# An antibody Fv against the DUF503 domain-containing protein of Sporosarcina

The binder covered a stretch of β-strands on the DUF503 domain-containing protein from Sporosarcina, together with a neighbouring helix and nearby loops. This surface mixed hydrophobic side chains with charges of both signs.

Target sequence: MIIYAECIFFIPDVHSLKGKRSILKKMTDRVKNEFNVSIAEIDHQDLWQRTTLALVSVASVKAAAEGETKRAIRFLESNPEWEMTDLRLEYY

Starting Fv: VH: QVQLQESGPGLVKPSETLSLTCAVSGYSIRSAGMIGWIRQPPGKGLEWIGSIFQLGSTRYNPSLKSRVTISVDTSKNQFSLKLSSVTAADTAVYYCAGPQSLSERSYNWGQGTLVTVSS VL: QSVLTQPPSVSAAPGQKVTISCSGSSSNGGYNFVSWYQQLPGTAPKRLIYDNKKQPSGIPDRFSGSKSGTSATLGITGLQTGDEADYYCGTNDRKRAAVFGGGTKLEIK

Co-folded model of the target and the binder:
């Protein structure tokens, strides 16, 4: 079972791409280390105040993949430096 | 065709709870992004009430936060609004809104339902 | 409370063009990702523009959006009598998912 998620974040207080990339690296590195998911920025790489992150999880049971994806997304949402503005999920 | 349809009582007494349901067809809300409620008092502008993600995270308009609850039921493909302790100022057309498609971030709005708060 | 400021009304003749402005304070935007909505009389709002200048499917090219600094602009060219409506801008706030402007009534004379 495969779960695919797209998360869009608004980053209100960043003033450069370097500042955005610092936040992204911190958050994506922690997701990679703490959860069984693959994660990458897939859109808005050239914008300071927006990013689109894709997450993918695979497991033998749908509930396990969905649970891991939910936990990763809750972790991403916990960062006060950004606000999630969209979340799309696909199930394969 | 994607459709959002509001339903609920059109008349609510002051101090009671306004309760509305938005039924979604054309896609699964389990898959689709932020879903929300907006209202428009007669002859006035649009006011965002709050939003919910399909995984349960909510955001509410600070001016309404103490009185509003939004919830989602993915098994029924529905989401709901409760607004407590209503007054005449809560009389409005209530709209639900959600993604137009899974690939497009534009929103589709329901037709709206008028809720009147009156004794 | 966050506020996006729009003129209360604008008017123009059929075939002309018109612009509608939307400006915000530094705390609530006008420099974020702006959407524009058309509300025809007696109907639900319809999104015309998202992400400052992008059009959803089915929106004519004569509707355009732009943004400079804390101000956004909806442009409508080739005005038709069917364009008579209320127009709203919307954007994200630092603490909210959505904030709307007060609306602009477009009158076609």
């Amino acid at each position: 079972m495969i779960i695919y998620a797209e998360c869009i974040f608004f980053i209100p207080d960043v003033h450069s791409l370097k500042g955005k990339r610092s936040i992204l690296k911190k958050m994506t590195d922690r997701v990679k280390n703490e959860f069984n998911v693959s994660i990458a920025e897939i859109d808005h790489q050239d914008l300071w105040q927006r990013t689109t992150l894709a997450l993918v999880s695979v497991a033998s049971v749908k509930a396990a993949a969905e649970g891991e994806t939910k936990r990763a997304i809750r972790f991403l949402e916990s960062n006060p430096e950004w606000e999630m503005t969209d979340l799309r999920l696909e199930y394969y | 065709q994607v459709q959002l349809q509001e339903s609920g009582p059109g008349l609510v007494k002051p101090s009671e709870t306004l309760s509305l349901t938005c039924a979604v067809s054309g896609y699964s809300i389990r898959s689709a992004g932020m879903i929300g409620w907006i209202r428009q008092p007669p002859g006035k502008g649009l006011e965002w009430i709050g939003s919910i993600f399909q995984l349960g995270s909510t955001r509410y308009n600070p001016s309404l936060k103490s009185r509003v609850t939004i919830s989602v039921d993915t098994s029924k493909n529905q989401f709901s609004l409760k607004l407590s302790s209503v007054t005449a100022a809560d009389t409005a057309v209530y709209y639900c809104a959600g993604p137009q498609s899974l690939s497009e971030r534009s929103y589709n709005w329901g037709q709206g339902t008028l809720v009147t708060v009156s004794s | 409370q966050s506020v996006l400021t729009q003129p209360p009304s604008v008017s123009a003749a059929p075939g002309q063009k018109v612009t509608i402005s939307c400006s915000g304070s530094s705390s609530n935007g006008g420099y974020n990702f702006v959407s524009w909505y058309q509300q025809l009389p007696g109907t639900a709002p319809k999104r015309l523009i998202y992400d400052n200048k992008k059009q959803p499917s089915g929106i004519p090219d004569r509707f355009s959006g732009s943004k400079s600094g804390t101000s956004a602009t909806l442009g409508i060219t080739g005005l038709q009598t069917g364009d008579e409506a209320d127009y709203y801008c919307g954007t994200n706030d630092r603490k909210r998912a959505a904030v709307f402007g007060g609306g602009t009534k477009l009158e076609i004379k």

Binder residues carry the prefix H: (heavy chain) or L: (light chain), target residues have none, and numbering is sequential along each chain. All structures and binding effects here were computed, and would need confirming by experiment. Each mutant was built from and compared with the reference, the best design so far.

## The charged borders of the site

Predicted engagement of the target waned sharply with L:Asp51Asn and L:Arg94Lys. In the starting Fv, L:Asp51 formed a salt bridge with Arg50, and L:Arg94 another with Asp13. Asparagine removed the charge from the first pair, while lysine shortened the reach of the second. The mutant could not be placed reliably on the target, and either substitution may have been responsible.

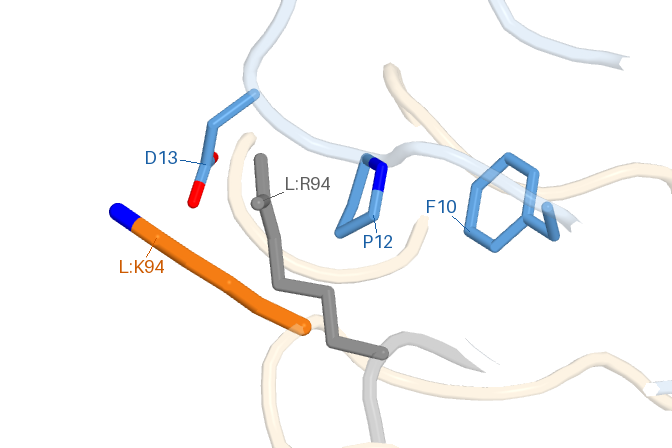
L:Arg94Lys near Phe10, Pro12 and Asp13, with the old side chain gray, the new one orange and target residues blue. Throughout, dashed lines are the polar contacts of just the one model drawn; only those that persist from model to model count as bonds in the text.

The binder bearing H:Arg59Lys and L:Tyr31Ile was predicted to stick better than the reference. H:Arg59 had lain against Glu83 in a salt bridge; lysine kept the bridge and added a hydrogen bond to the Met84 backbone. L:Tyr31 had only grazed Gln49, and isoleucine made no lasting contact. The new hydrogen bond was a plausible cause, though the substitutions were not separated. Both were carried forward.

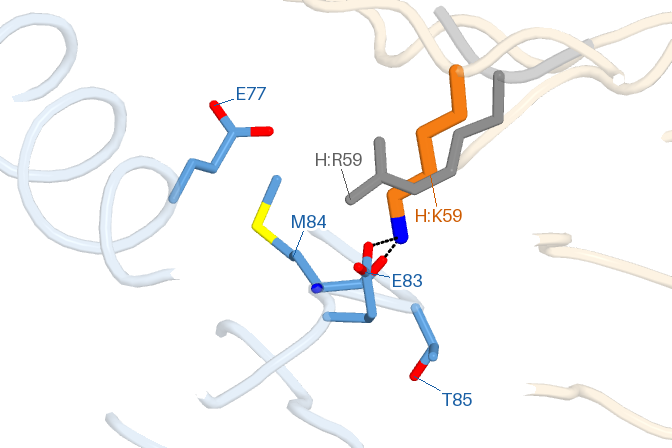
H:Arg59Lys beside Glu77, Glu83, Met84 and Thr85.

## CDR-H3 over the strands

The H:Arg105Asn and H:Tyr107Pro changes hurt modelled binding. H:Arg105 had rested on Ile8 and paired with Glu6 and Asp86, despite the nearby positive charge of Arg88, while H:Tyr107 brushed Asp86. Neither replacement held a steady contact, and hydrogen bonds from H:Gln54 to Leu87 and H:Leu102 to Arg88 also vanished. New packing elsewhere, on Ile73 and Pro12, apparently did not compensate.

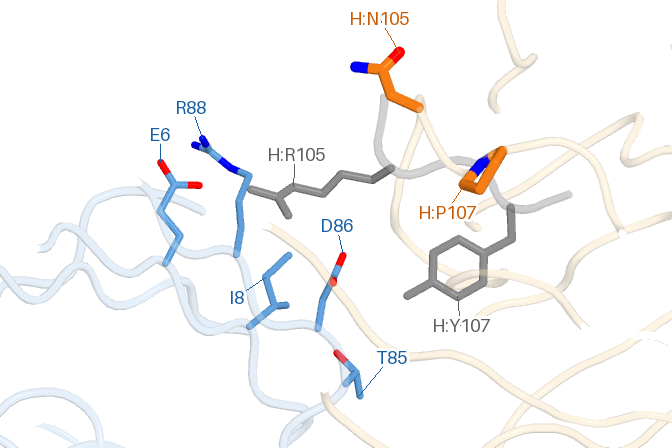
H:Arg105Asn and H:Tyr107Pro with Glu6, Ile8, Asp86 and Arg88.

Computed engagement weakened with H:Lys59Arg and H:Arg105Lys. The restored H:Arg59 paired with Glu83 but lacked the bond to Met84. H:Lys105 leaned on Arg88 and gave up Glu6, Ile8 and Asp86. Keeping both positive charges therefore did not preserve the contacts, perhaps because arginine and lysine differ in length and hydrogen-bonding geometry.

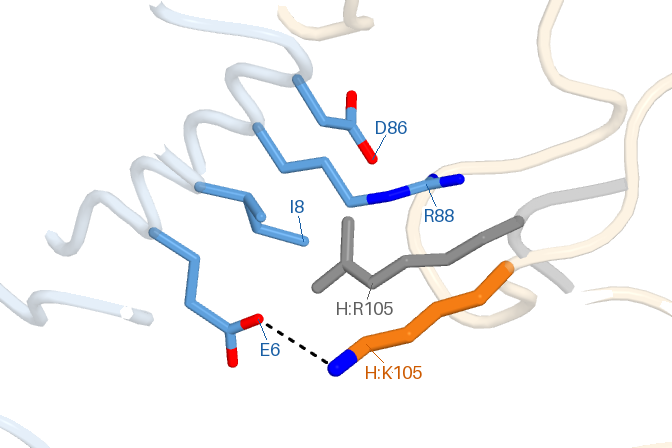
H:Arg105Lys among Glu6, Ile8, Asp86 and Arg88.

## CDR-H2 and the light-chain salt bridges

With H:Ala32Gly and H:Leu55Glu, the binder was expected to stick far worse than the reference. H:Ala32 had made only glancing contact with Leu87, but H:Leu55 had nestled between helix and strand against Lys70, Leu87 and Leu89. No dependable model of the new complex emerged. A carboxylate would probably be costly to bury in that largely hydrophobic patch, and glycine may also have loosened CDR-H1.

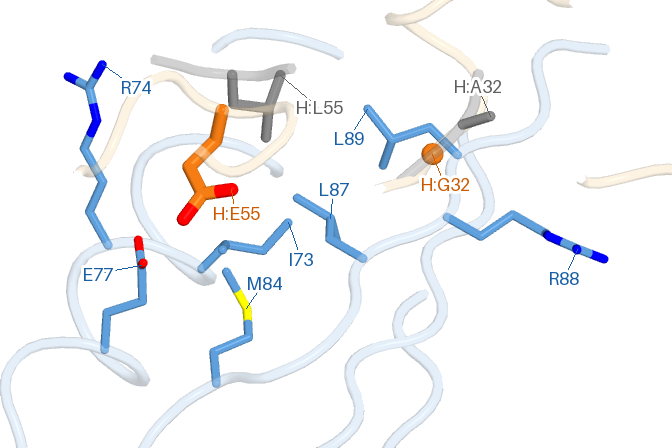
H:Leu55Glu and H:Ala32Gly, laid onto the earlier design's pose, near Ile73, Arg74, Leu87 and Leu89.

Together, H:Phe53Ile and H:Leu102Asn hurt predicted binding badly. The H:Phe53 ring had spanned the strand from Met84 through Leu87, whereas the smaller isoleucine reached only the two ends of that stretch. H:Asn102 lost the backbone hydrogen bond to Arg88, and H:Gln54 let go of Leu87. These losses seemed to outweigh scattered gains, including a hydrogen bond from H:Tyr107 to Asp86.

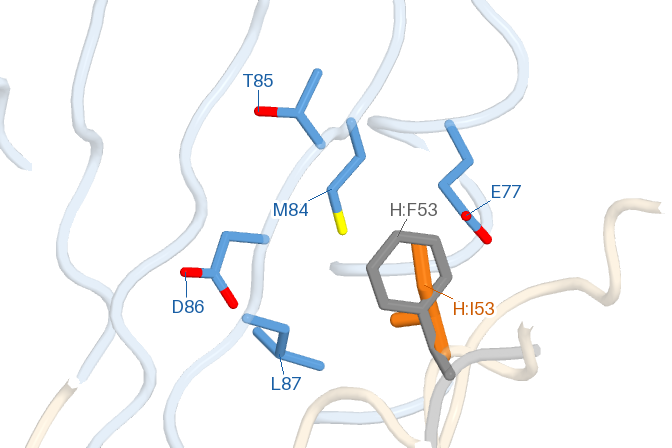
H:Phe53Ile with Met84, Thr85, Asp86 and Leu87.

Modelled engagement fell steeply for the L:Asp51Tyr and L:Arg94Lys mutant. The salt-bridge partners of Arg50 and Asp13 were again replaced, this time with a bulky neutral ring at L:51, and again the binding position was uncertain. Since both L:51 mutants included L:Arg94Lys, the cost of losing the aspartate alone remained unknown.

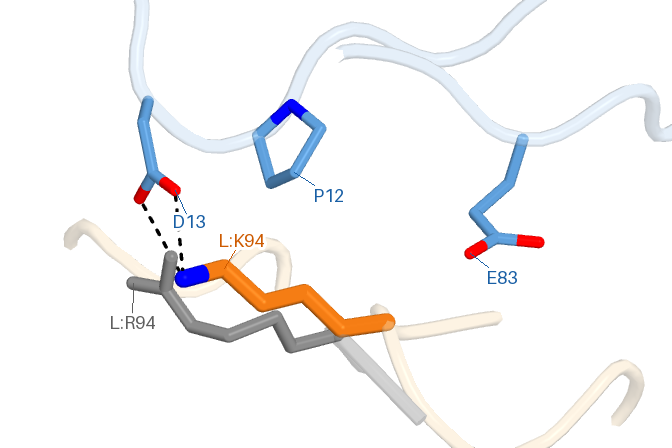
L:Arg94Lys with Pro12, Asp13 and Glu83.

The binder bearing H:Leu55Phe alone was predicted to hold the target better than the reference. Leucine had contacted Lys70, Leu87 and Leu89, with a backbone hydrogen bond to Arg74. Phenylalanine kept Lys70 and Leu89 and extended along the helix to Glu66, Thr69 and Ile73, suggesting that the larger ring filled this patch more completely.

Its neighbours adjusted too. H:Ser31 replaced H:Arg30 against Tyr91, H:Met34 met Asp86, and the H:Ser57 backbone bonded to Glu77, while H:Ser31 and H:Gln54 lost hydrogen bonds to the target's backbone. This mutant became the reference.

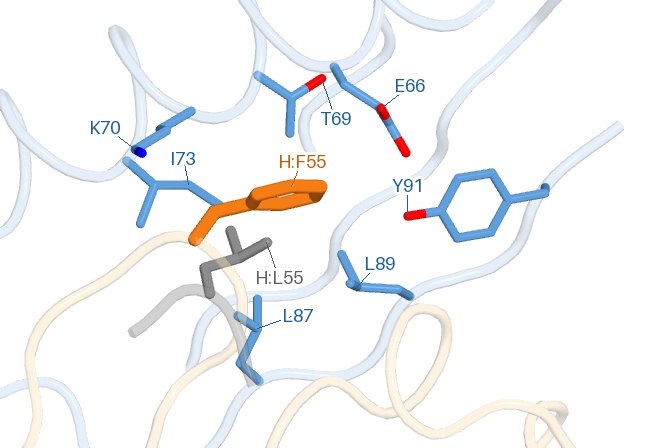
H:Leu55Phe among Glu66, Thr69, Lys70, Ile73 and Leu89.

## The C-terminal strand and the Arg50 patch

The H:Leu102Gly and L:Asp93Asn changes reduced computed binding. The backbone hydrogen bond at H:102 moved from Arg88 to Glu90, and the adjacent H:Ser103 lost its own bond to Arg88. Position L:93 only skimmed Phe10 before and after. Glycine's flexibility may have let CDR-H3 slip, although an effect of the light-chain substitution could not be excluded.

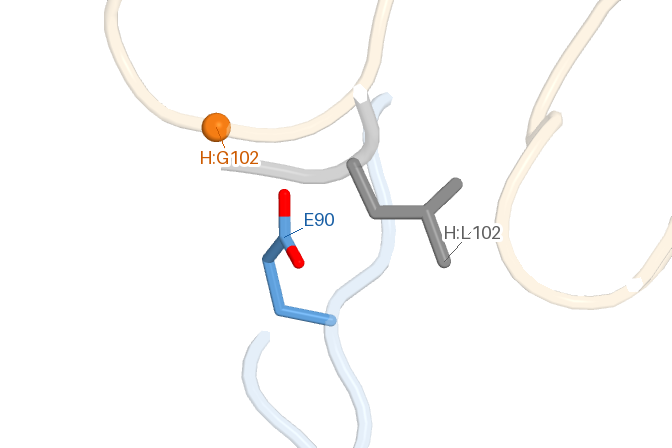
H:Leu102Gly near Glu90, with the old binder laid onto the new pose.

Predicted engagement dropped greatly with L:Phe33Glu and L:Arg94Lys. L:Phe33 had covered Leu47 and Arg50; glutamate retained only the Arg50 contact and formed no salt bridge despite its complementary charge. L:Lys94 lost both the packing against Pro12 and the bridge to Asp13. The light chain thus appeared to loosen at two places at once.

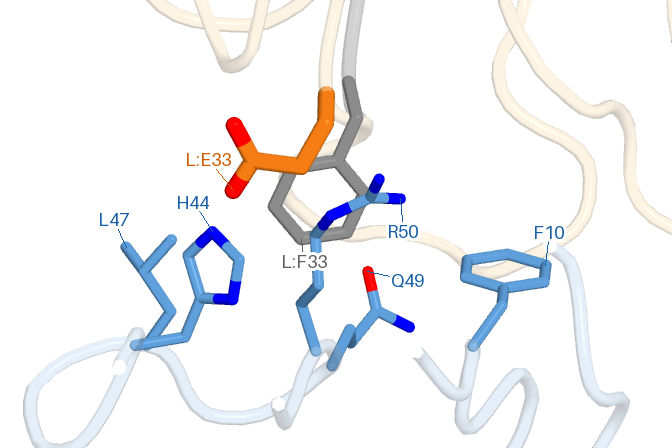
L:Phe33Glu with His44, Leu47, Gln49 and Arg50.

## CDR-H1 and CDR-L1

The binder carrying H:Arg30Ser and H:Ile35Leu was computed to stick better than the reference. H:Arg30 had sat close to the positive Lys62, whereas the small, neutral serine just brushed Tyr91. Neither residue at H:35 made a lasting target contact. Relief of repulsion was a reasonable explanation, but H:Leu35 could have contributed by shaping the loop. Both substitutions entered the reference.

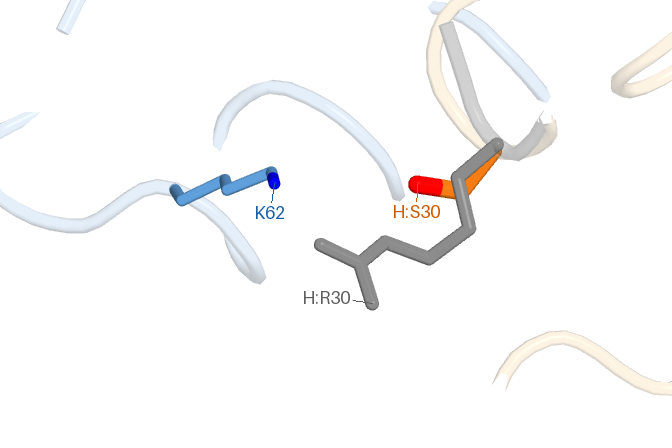
H:Arg30Ser near Lys62.

The L:Ile31Phe change was roughly neutral for predicted binding. Neither side chain engaged the target steadily. L:Asn32 gained a hydrogen bond to Gln49 while L:Asn92 lost its contact with Thr85, possibly an even trade. The reference kept isoleucine.

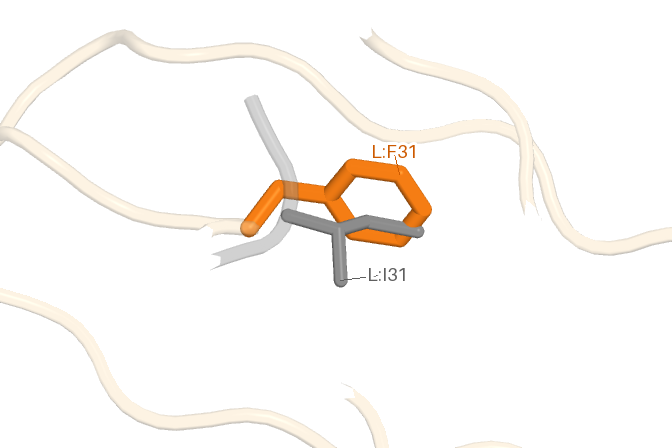
L:Ile31Phe, with no target residue close enough to be drawn.

## Polar contacts along the strand and helix

Modelled engagement waned with H:Gln54Thr and H:Tyr107Glu. H:Gln54 had rested against Leu89, which the shorter threonine scarcely reached. H:Tyr107 had both covered Asp86 and hydrogen-bonded to it; glutamate did neither, as might be expected of one acid near another. A new salt bridge from H:Arg105 to Asp86 was evidently not enough.

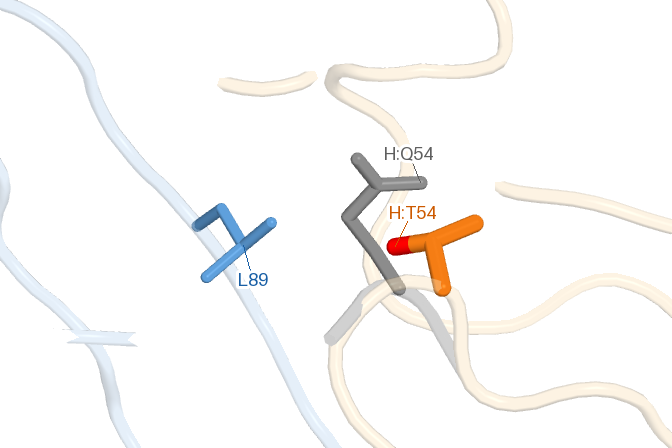
H:Gln54Thr beside Leu89.

The binder bearing H:Ser57Gly and H:Leu102Val was expected to stick less well than the reference. H:Ser57 had bonded to Glu77 through both hydroxyl and backbone, and glycine left only a faint contact. H:Val102 lost the backbone bond to Arg88, perhaps because its β-branched side chain favored a different loop shape.

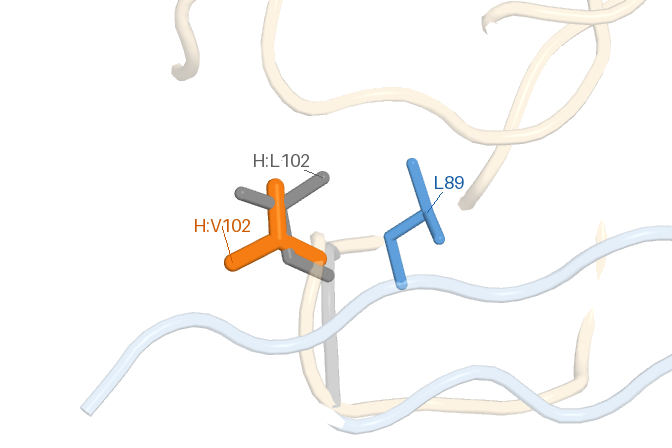
H:Leu102Val near Leu89.

Pairing H:Leu102Val with L:Lys95Arg also hurt predicted binding. Valine settled against Glu90 and again lacked the bond to Arg88, while L:95 had no steady contact in either form. Asparagine, glycine and valine at H:102 had now all lost this bond, suggesting that leucine helped position the backbone, though none was tested alone.

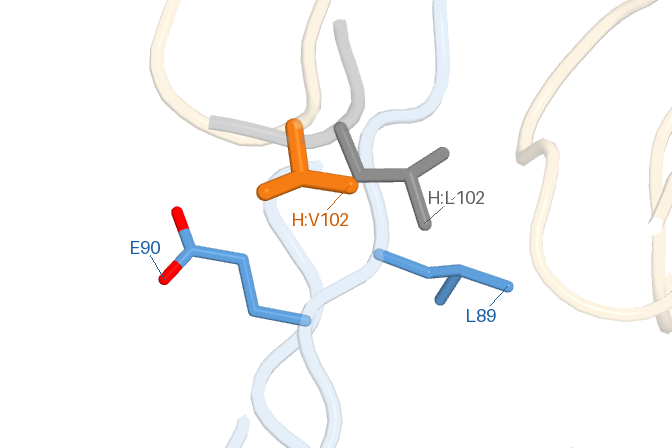
H:Leu102Val with Leu89 and Glu90.

Computed engagement declined with H:Ser57Tyr and L:Phe33Gly. Tyrosine lay against Glu77 without serine's hydrogen bonds, probably because its hydroxyl sat too far out. Glycine removed the ring that had covered Leu47 and Arg50, leaving only a light touch on the latter, and H:Arg105 came away from Ile8.

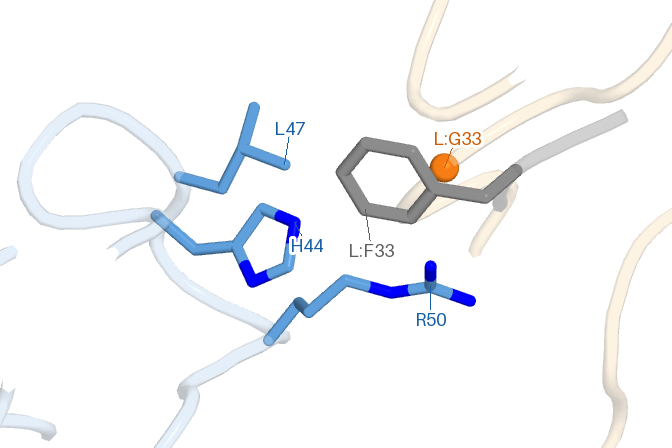
L:Phe33Gly with His44, Leu47 and Arg50.

## The whole interface

The best design overall combined H:Arg30Ser, H:Ile35Leu, H:Leu55Phe, H:Arg59Lys and L:Tyr31Ile. It was predicted to bind far better than the starting Fv, with a confidently modelled interface.

Final Fv: VH: QVQLQESGPGLVKPSETLSLTCAVSGYSISSAGMLGWIRQPPGKGLEWIGSIFQFGSTKYNPSLKSRVTISVDTSKNQFSLKLSSVTAADTAVYYCAGPQSLSERSYNWGQGTLVTVSS VL: QSVLTQPPSVSAAPGQKVTISCSGSSSNGGINFVSWYQQLPGTAPKRLIYDNKKQPSGIPDRFSGSKSGTSATLGITGLQTGDEADYYCGTNDRKRAAVFGGGTKLEIK

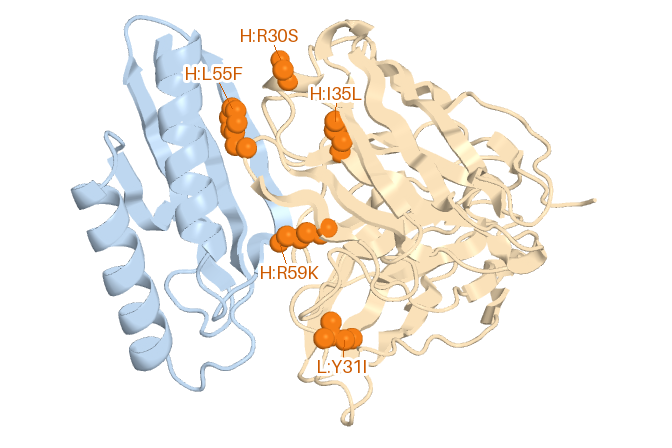
The final complex, with the target pale blue, the binder pale orange and side chains that differ from the start as orange spheres.

The predictions favored aromatic rings on three patches: H:Phe53 along the Met84 to Leu87 strand, H:Phe55 between the helix and Leu89, and L:Phe33 over Leu47 and Arg50. Only H:Leu55Phe was isolated as a gain, so the other preferences rested on paired substitutions.

Around those rings, the models favored closely matched polar partners: a small hydroxyl at H:57 for Glu77, lysine at H:59 for Glu77, Glu83 and the Met84 backbone, tyrosine at H:107 for Asp86, aspartate at L:51 for Arg50, and arginine at L:94 for Asp13. They also favored long side chains at H:Gln54 and H:Arg105 to reach Leu89 and Ile8, and leucine at H:102, where the backbone met Arg88. They argued against a positive charge at H:30 beside Lys62, acids on the hydrophobic patches or near Asp86, shrinking the contact rings, and treating lysine and arginine as interchangeable.